# Mutations in a minibinder against a Paenibacillus DUF3168 domain-containing protein

Target, a DUF3168 domain-containing protein from Paenibacillus: MSQALIDGLYSVLKRDEAFMAFFGLTPTSLPKDASLRLIKSKEPDQAITSKNVPQILMYVVPGRFSIRNHLVFQGKFRLDFYAPTAADARNIAQCAFELLHDKYISHESFKSFKCHLVFDDDLTTGITGVKGYLAIYDVDFVRR

Starting binder: NEEDEDEEFERILRIAKKQYEEDVAELEEKLKEEPTEELQAELEYDRRQIDDLIEMIKELEAQQ

The two are predicted to dock like this:
């Protein structure tokens, strides 16, 4: 639904050199290579294994219109970080936090308020050799 | 056309800003009667939203 929000989020992360380096990539990496690591979905195209981490999944979770301001949508998105170790997953999540927390997400079809981390925790994967971390952000925005 | 859409979007942002400004005025009056941490937090949230809307409007105007 909020494809524009996820596209804006993806753009913020992909253009950062330090963030992309976690995945063995750069901001100029080809979309086909980046799409193997930065996934705009809550379900990856291929099963996550110890051979294809690190990966990040980016997706919206349910939001609502503000009770006090009907023009404002109170959106939420979630990032799932998968990595070989828990420390690695947390380090990628910290890098994302520095790029997203208290920042605007730009897109032509909406204007966002500053985005804020509201919850994060270790994410149990059940996959040998794969540890996870999750983060949930609030992002209010005005739609066109 | 895109210029009409940008003008309409800016108008929407200004209406949203006005709604928060009205909320701020109400919260300021309520805080005189019952100064609570919850009301203070709501006031600070609304003020932050107003600051963000000011920046959004500036960005649209600069793109003209």
């Amino acid at each position: 639904m909020s494809q524009a929000l996820i596209d804006g989020l993806y753009s913020v992360l992909k253009r950062d050199e330090a963030f992309m380096a976690f995945f063995g990539l750069t901001p100029t990496s080809l979309p086909k290579d980046a799409s193997l690591r930065l996934i705009k979905s809550k379900e990856p195209d291929q099963a996550i294994t110890s051979k294809n981490v690190p990966q990040i999944l980016m997706y919206v979770v349910p939001g609502r219109f503000s009770i006090r301001n009907h023009l404002v949508f109170q959106g939420k998105f979630r990032l799932d970080f998968y990595a070989p170790t828990a420390a690695d997953a947390r380090n990628i999540a910290q890098c994302a936090f520095e790029l997203l927390h208290d920042k605007y997400i730009s897109h032509e079809s909406f204007k966002s308020f500053k985005c804020h981390l509201v919850f994060d925790d270790d994410l149990t994967t059940g996959i040998t050799g794969v540890k996870g971390y999750l983060a949930i952000y609030d992002v209010d925005f005005v739609r066109r | 056309n895109e210029e009409d859409e940008d003008e309409e979007f800016e108008r929407i942002l200004r209406i949203a800003k006005k709604q928060y400004e009205e909320d701020v005025a109400e919260l300021e009056e309520k805080l005189k009667e019952e100064p609570t941490e919850e009301l203070q937090a709501e006031l600070e949230y609304d003020r932050r939203q107003i600051d963000d809307l000011i920046e959004m409007i500036k960005e649209l105007e600069a793109q003209q």

All structures and binding effects described here were computed, not measured.

1. The variant combining binder mutations Gln49 to His and Asp52 to Met was predicted to bind less tightly than the starting design, which remained the lead. In helix 2, His49 preserved glutamine's contacts with target Phe113 and Asp140. Met52 still lay against target Tyr104 and Phe113 but lacked aspartate's hydrogen bonds to Tyr104 and the Lys114 backbone. This candidate alone could not separate the two effects.

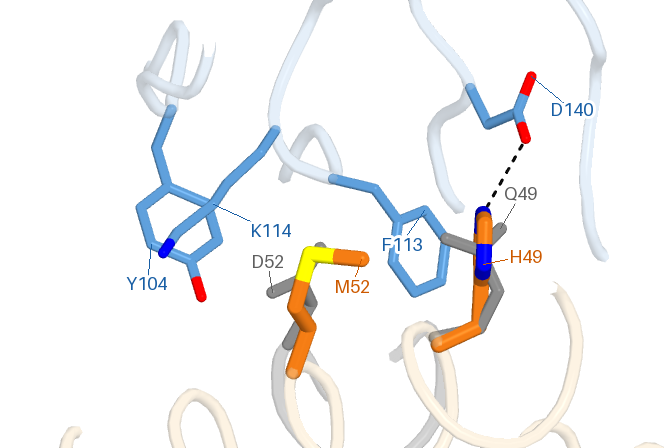
Binder Gln49 to His and Asp52 to Met, with old side chains gray, new ones orange, and target Tyr104, Phe113, Lys114 and Asp140 blue. Throughout, dashed lines are the polar contacts of just the one model drawn; a bond that most other predictions lack is treated as absent in the text.

2. When we introduced Asp52 to Glu into the binder, we saw looser predicted binding. Glutamate kept the charge and the hydrogen bond to the target's Lys114 backbone but lost contact with target Tyr104. Its extra carbon probably fitted this site poorly.

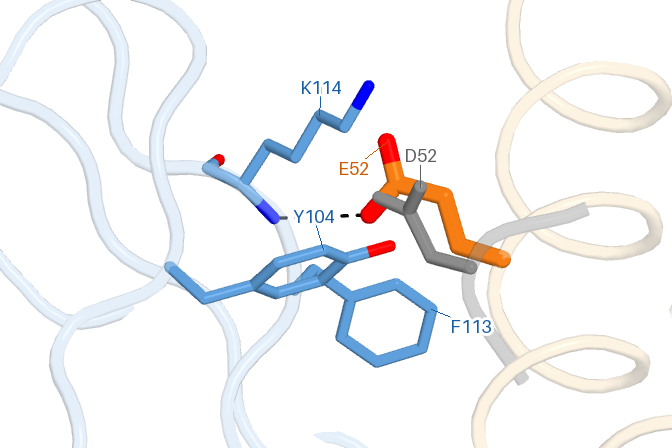
Binder Asp52 to Glu beside target Tyr104, Phe113 and Lys114.

3. When Phe9 to Tyr and Asp52 to Ile were introduced into the current lead, modelled binding weakened. In helix 1, Tyr9 held on to target Val142 and Arg144 but no longer reached Phe110 or Lys111. Nonpolar Ile52 could supply neither of aspartate's hydrogen bonds. Either loss could have contributed.

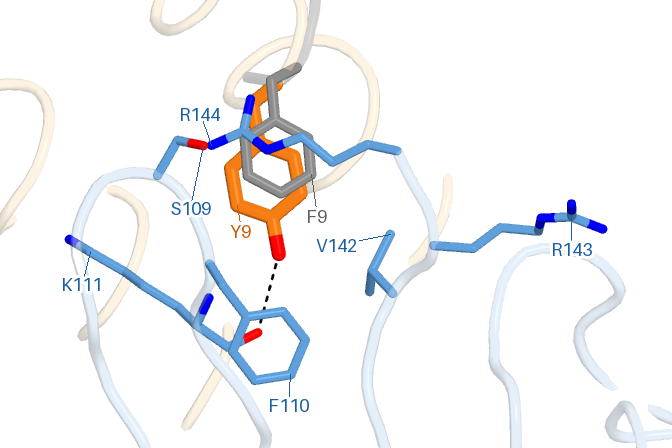
Binder Phe9 to Tyr near target Phe110, Lys111, Val142 and Arg144.

4. The predicted interaction benefited from binder Gln49 to His alone, and this candidate became the current lead. Like glutamine, histidine touched target Phe113 and hydrogen-bonded to Asp140, but its flat ring may have suited the aromatic neighbour better. Binder Arg48 also gained contact with target His116, while binder Phe9 and Tyr20 lost some packing. The result pointed to Met52 as the liability in candidate 1.

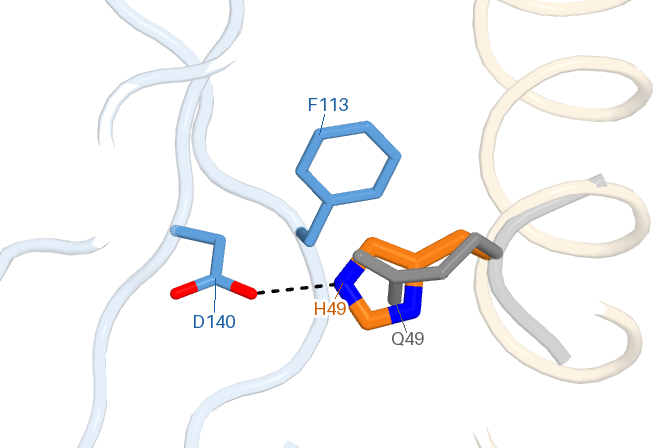
Binder Gln49 to His beside target Phe113 and Asp140.

5. With Tyr20 to Ala in the binder, computed binding went down sharply. The helix 1 tyrosine had rested against target Asn69 and Val72, whereas alanine only grazed Asn69. Removing the ring probably left this surface uncovered, and new contacts elsewhere did not compensate.

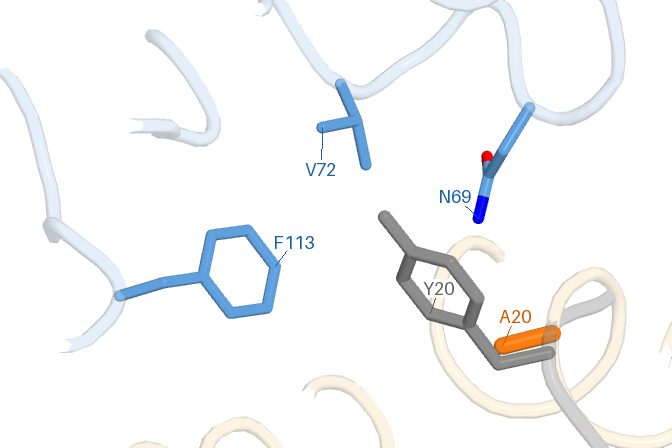
Binder Tyr20 to Ala near target Asn69, Val72 and Phe113.

6. Binder Leu13 to Ile seemed to diminish predicted affinity greatly. Both side chains touched target Val142, so the contacts did not explain the drop. Isoleucine branches closer to the backbone, which may have been awkward at this point in helix 1.

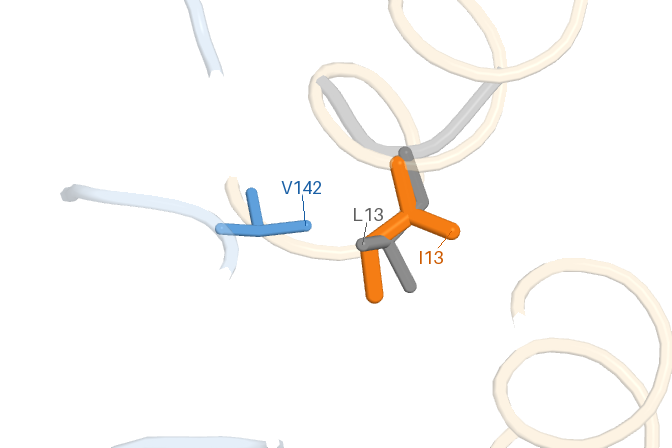
Binder Leu13 to Ile beside target Val142.

7. The binder's Ile12 to Leu variant was predicted to bind more tightly than the current lead, and replaced it. Both residues leaned on target Leu71, so no new contact accounted for the gain. Leucine generally favors helices more than isoleucine does, which may have helped.

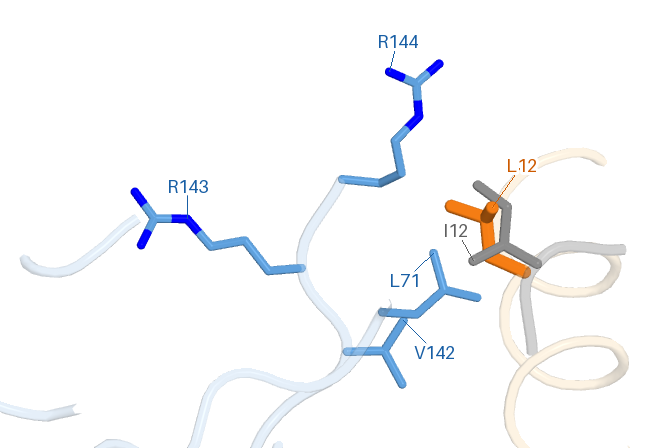
Binder Ile12 to Leu near target Leu71, Val142, Arg143 and Arg144.

8. When we introduced Ala16 to Leu and Tyr20 to Leu into the binder, we saw much looser modelled binding. Leu16 touched target Asn69 and Val72 but gave up alanine's backbone hydrogen bond to Asn69 and its packing with target Leu71. Leu20 found no lasting partner, and binder Ile15 and Gln19 lost contacts too. Crowding at position 16, loss of the ring at 20, or both may have unseated helix 1.

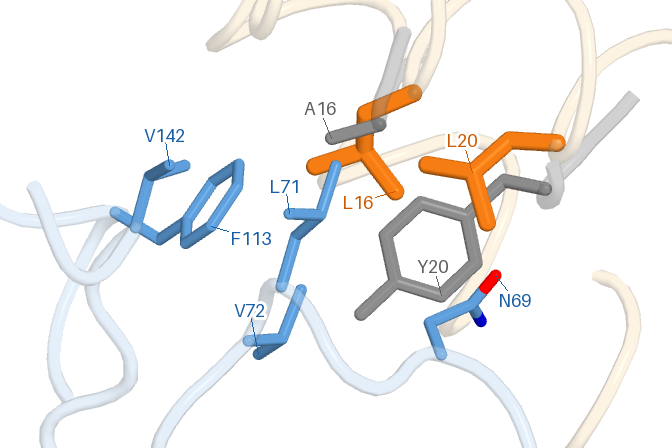
Binder Ala16 to Leu and Tyr20 to Leu near target Asn69, Leu71, Val72, Phe113 and Val142.

9. When Tyr20 to Phe was introduced into the current lead, predicted binding improved, and the mutation was carried forward. Phenylalanine covered target Asn69 and Val72 as tyrosine had. Set beside the alanine result, this suggested that the ring did the useful work, while the hydroxyl may have been costly to bury.

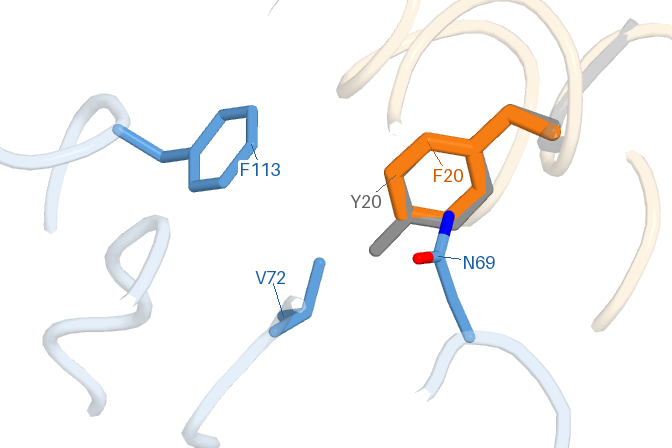
Binder Tyr20 to Phe near target Asn69, Val72 and Phe113.

10. The computed interaction suffered badly with binder His49 to Phe. The new ring touched target Phe113 and Asp140 but could not replace histidine's hydrogen bond to that acidic side chain. Binder Gln19, Tyr45 and Asp52 also lost hydrogen bonds. Position 49 apparently needed a donor, which both glutamine and histidine provided.

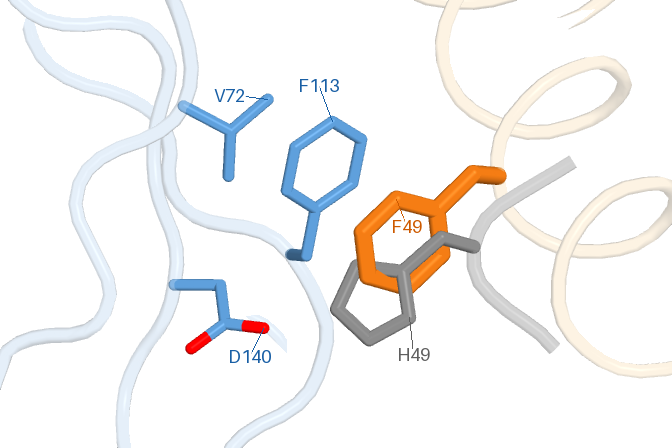
Binder His49 to Phe beside target Val72, Phe113 and Asp140.

11. With Leu12 to Glu in the binder, predicted binding went down. In the current lead, leucine lay against target Arg144, whereas glutamate only brushed target Leu71, Arg143 and Arg144. Despite the nearby positive charges, nonpolar packing appeared more useful here than an acid.

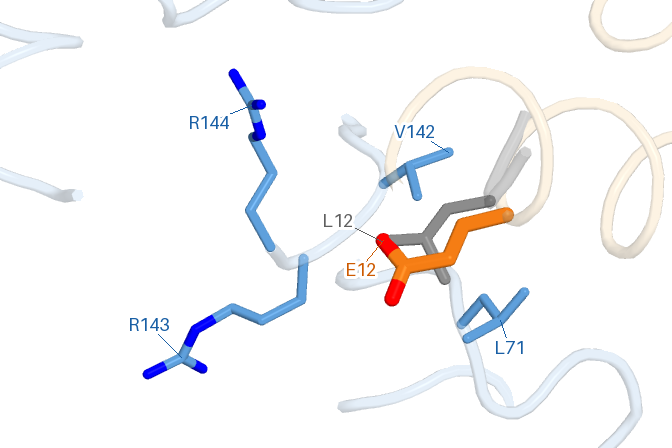
Binder Leu12 to Glu near target Leu71, Val142, Arg143 and Arg144.

12. Binder Asp52 to Asn seemed to leave predicted affinity intact and was not adopted. Asparagine lost the hydrogen bond to target Tyr104 but kept the one to the Lys114 backbone, along with the surrounding packing. A short polar side chain therefore looked more important than the negative charge or the Tyr104 bond.

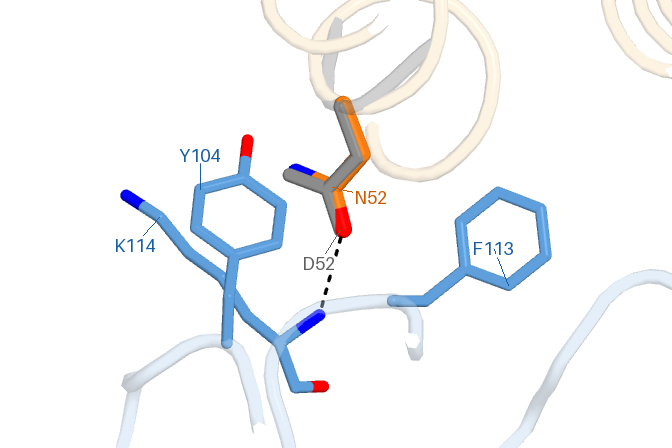
Binder Asp52 to Asn beside target Tyr104, Phe113 and Lys114.

13. The binder's Ala16 to Ile variant was predicted to bind less tightly than the current lead. Isoleucine kept contact with target Leu71 and reached Val142, but the backbone hydrogen bond to target Asn69 disappeared, and neighbouring helix 1 contacts shifted. As with leucine here, the added bulk may have held the helix away from the target loop.

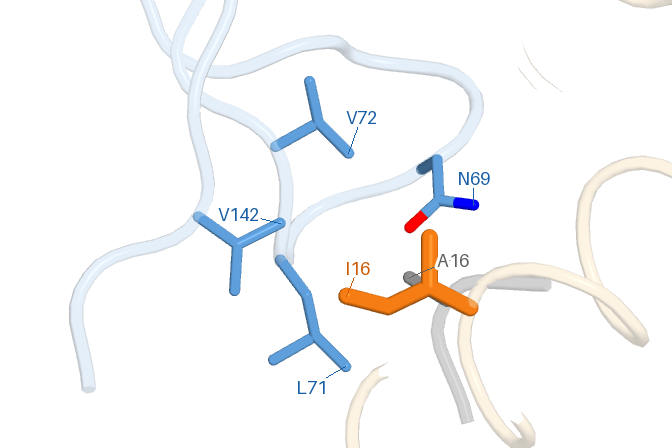
Binder Ala16 to Ile near target Asn69, Leu71, Val72 and Val142.

14. The modelled interaction was essentially unaffected by binder Tyr45 to Phe, and the current lead stood. Without its hydroxyl, this helix 2 residue lost hydrogen bonds to target Gln74 and Asp140 and scarcely reached either. Those bonds apparently added little, perhaps because water could replace them.

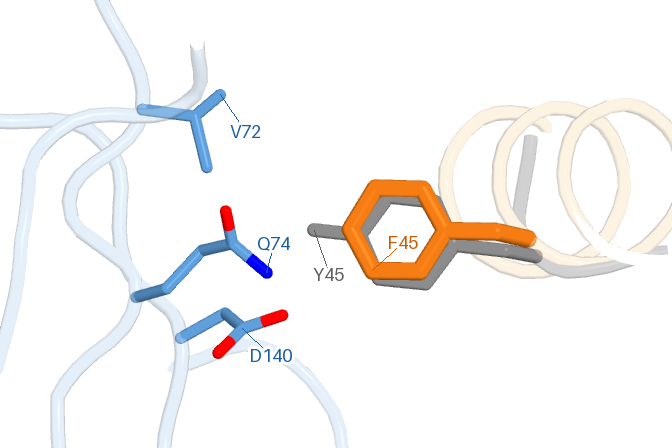
Binder Tyr45 to Phe near target Val72, Gln74 and Asp140.

15. With Asp52 to Trp in the binder, computed binding fell steeply. Tryptophan added target His116 to the existing contacts with Tyr104, Phe113 and Lys114, but made neither of aspartate's hydrogen bonds. Wider coverage seemed a poor exchange for a compact polar fit against the target backbone.

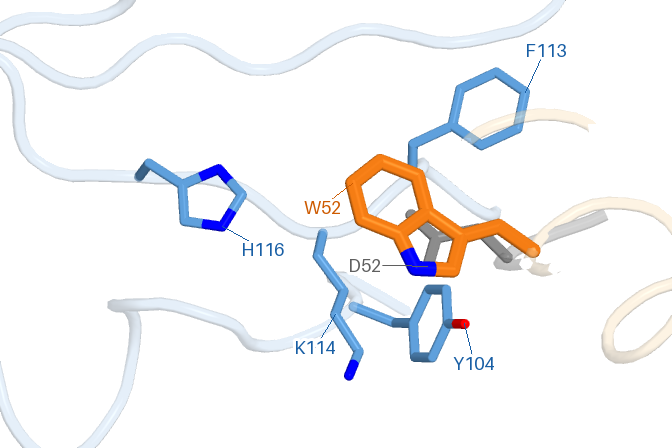
Binder Asp52 to Trp beside target Tyr104, Phe113, Lys114 and His116.

16. Binder Glu42 to Lys seemed to leave modelled affinity about the same and was not kept. The helix 2 glutamate's salt bridge with target Arg68 gave way to simple packing. Binder Asp46 then paired with that arginine, which may have offset the charge reversal.

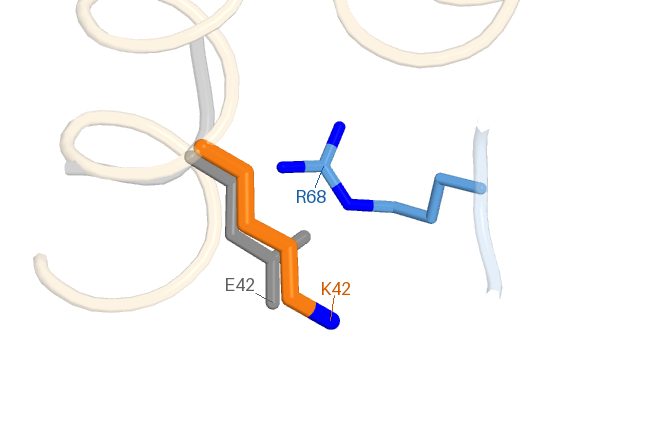
Binder Glu42 to Lys beside target Arg68.

17. The binder variant with Gln19 to Ser and Asp52 to Ile was predicted to bind far less tightly than the current lead. Its placement on the target was too uncertain for new contacts to be read. Gln19 had touched target Asn69 and hydrogen-bonded to His70, while Asp52 had bonded to target Tyr104 and Lys114. Both helices may have lost polar anchors, but neither mutation could be singled out.

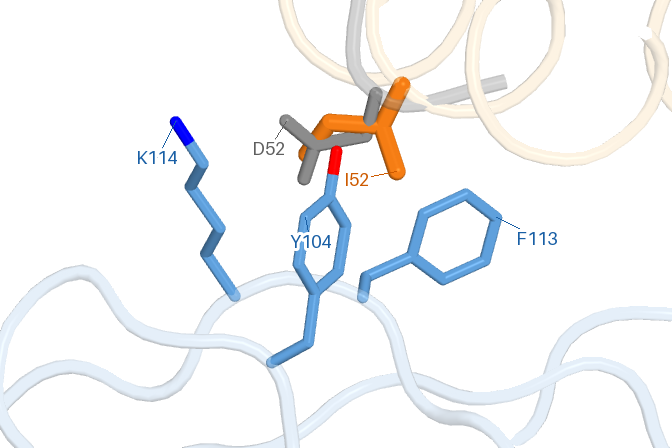
Binder Asp52 to Ile with target Tyr104, Phe113 and Lys114.

18. When we introduced Ile15 to Leu and Leu53 to Ala into the binder, we saw tighter predicted binding, and both were kept. Packing thinned between position 15 and target Leu71, and between position 53 and target Phe113. Elsewhere, binder Glu5 and Asp6 gained hydrogen bonds to target Ser109, although binder Phe9 and Leu13 lost contacts and binder Arg11 approached the like-charged target Arg144. The helices may have settled differently, but the local contacts did not explain the gain, and neither mutation was tested alone.

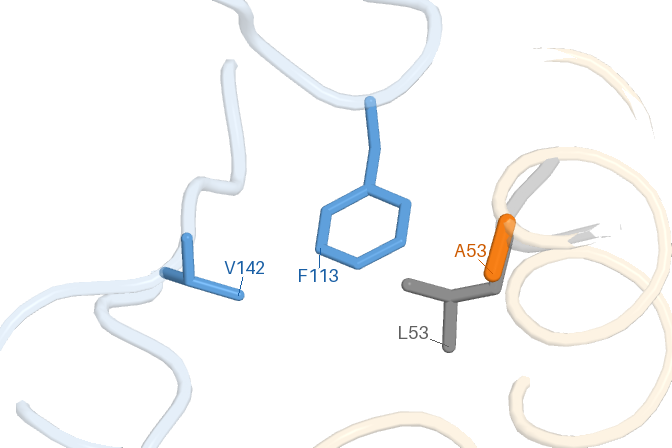
Binder Leu53 to Ala near target Phe113 and Val142.

Candidate 18 was the best design overall, with far better predicted binding than the start. It carried Ile12 to Leu, Ile15 to Leu, Tyr20 to Phe, Gln49 to His and Leu53 to Ala.

Final binder: NEEDEDEEFERLLRLAKKQFEEDVAELEEKLKEEPTEELQAELEYDRRHIDDAIEMIKELEAQQ

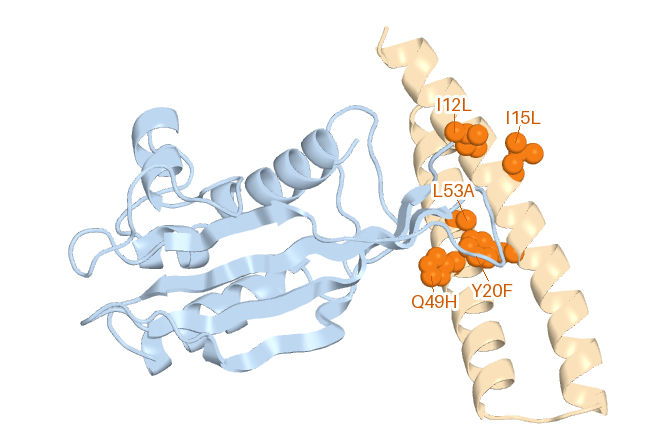
The final complex, with the target pale blue, the binder pale orange, and side chains that differ from the start as orange spheres.

On binder helix 1, the predictions favored a nonpolar face against target Leu71, Val72, Phe113 and Val142. That face included Phe9, leucines at 12 and 13, a small alanine at 16 whose backbone could bond to target Asn69, and an aromatic ring at 20, preferably phenylalanine. On helix 2, they favored histidine at 49, combining packing on target Phe113 with a hydrogen bond to Asp140, and a short polar aspartate or asparagine at 52 facing the target's Lys114 backbone. Binder Leu15 and Ala53 were supported only as a pair, while the charge at 42 and the hydroxyl at 45 appeared dispensable. The binder changes to avoid, by these predictions, were glutamate at 12, isoleucine at 13, added bulk at 16, loss of the ring at 20, a ring without a hydrogen-bond donor at 49, and longer or hydrophobic side chains at 52.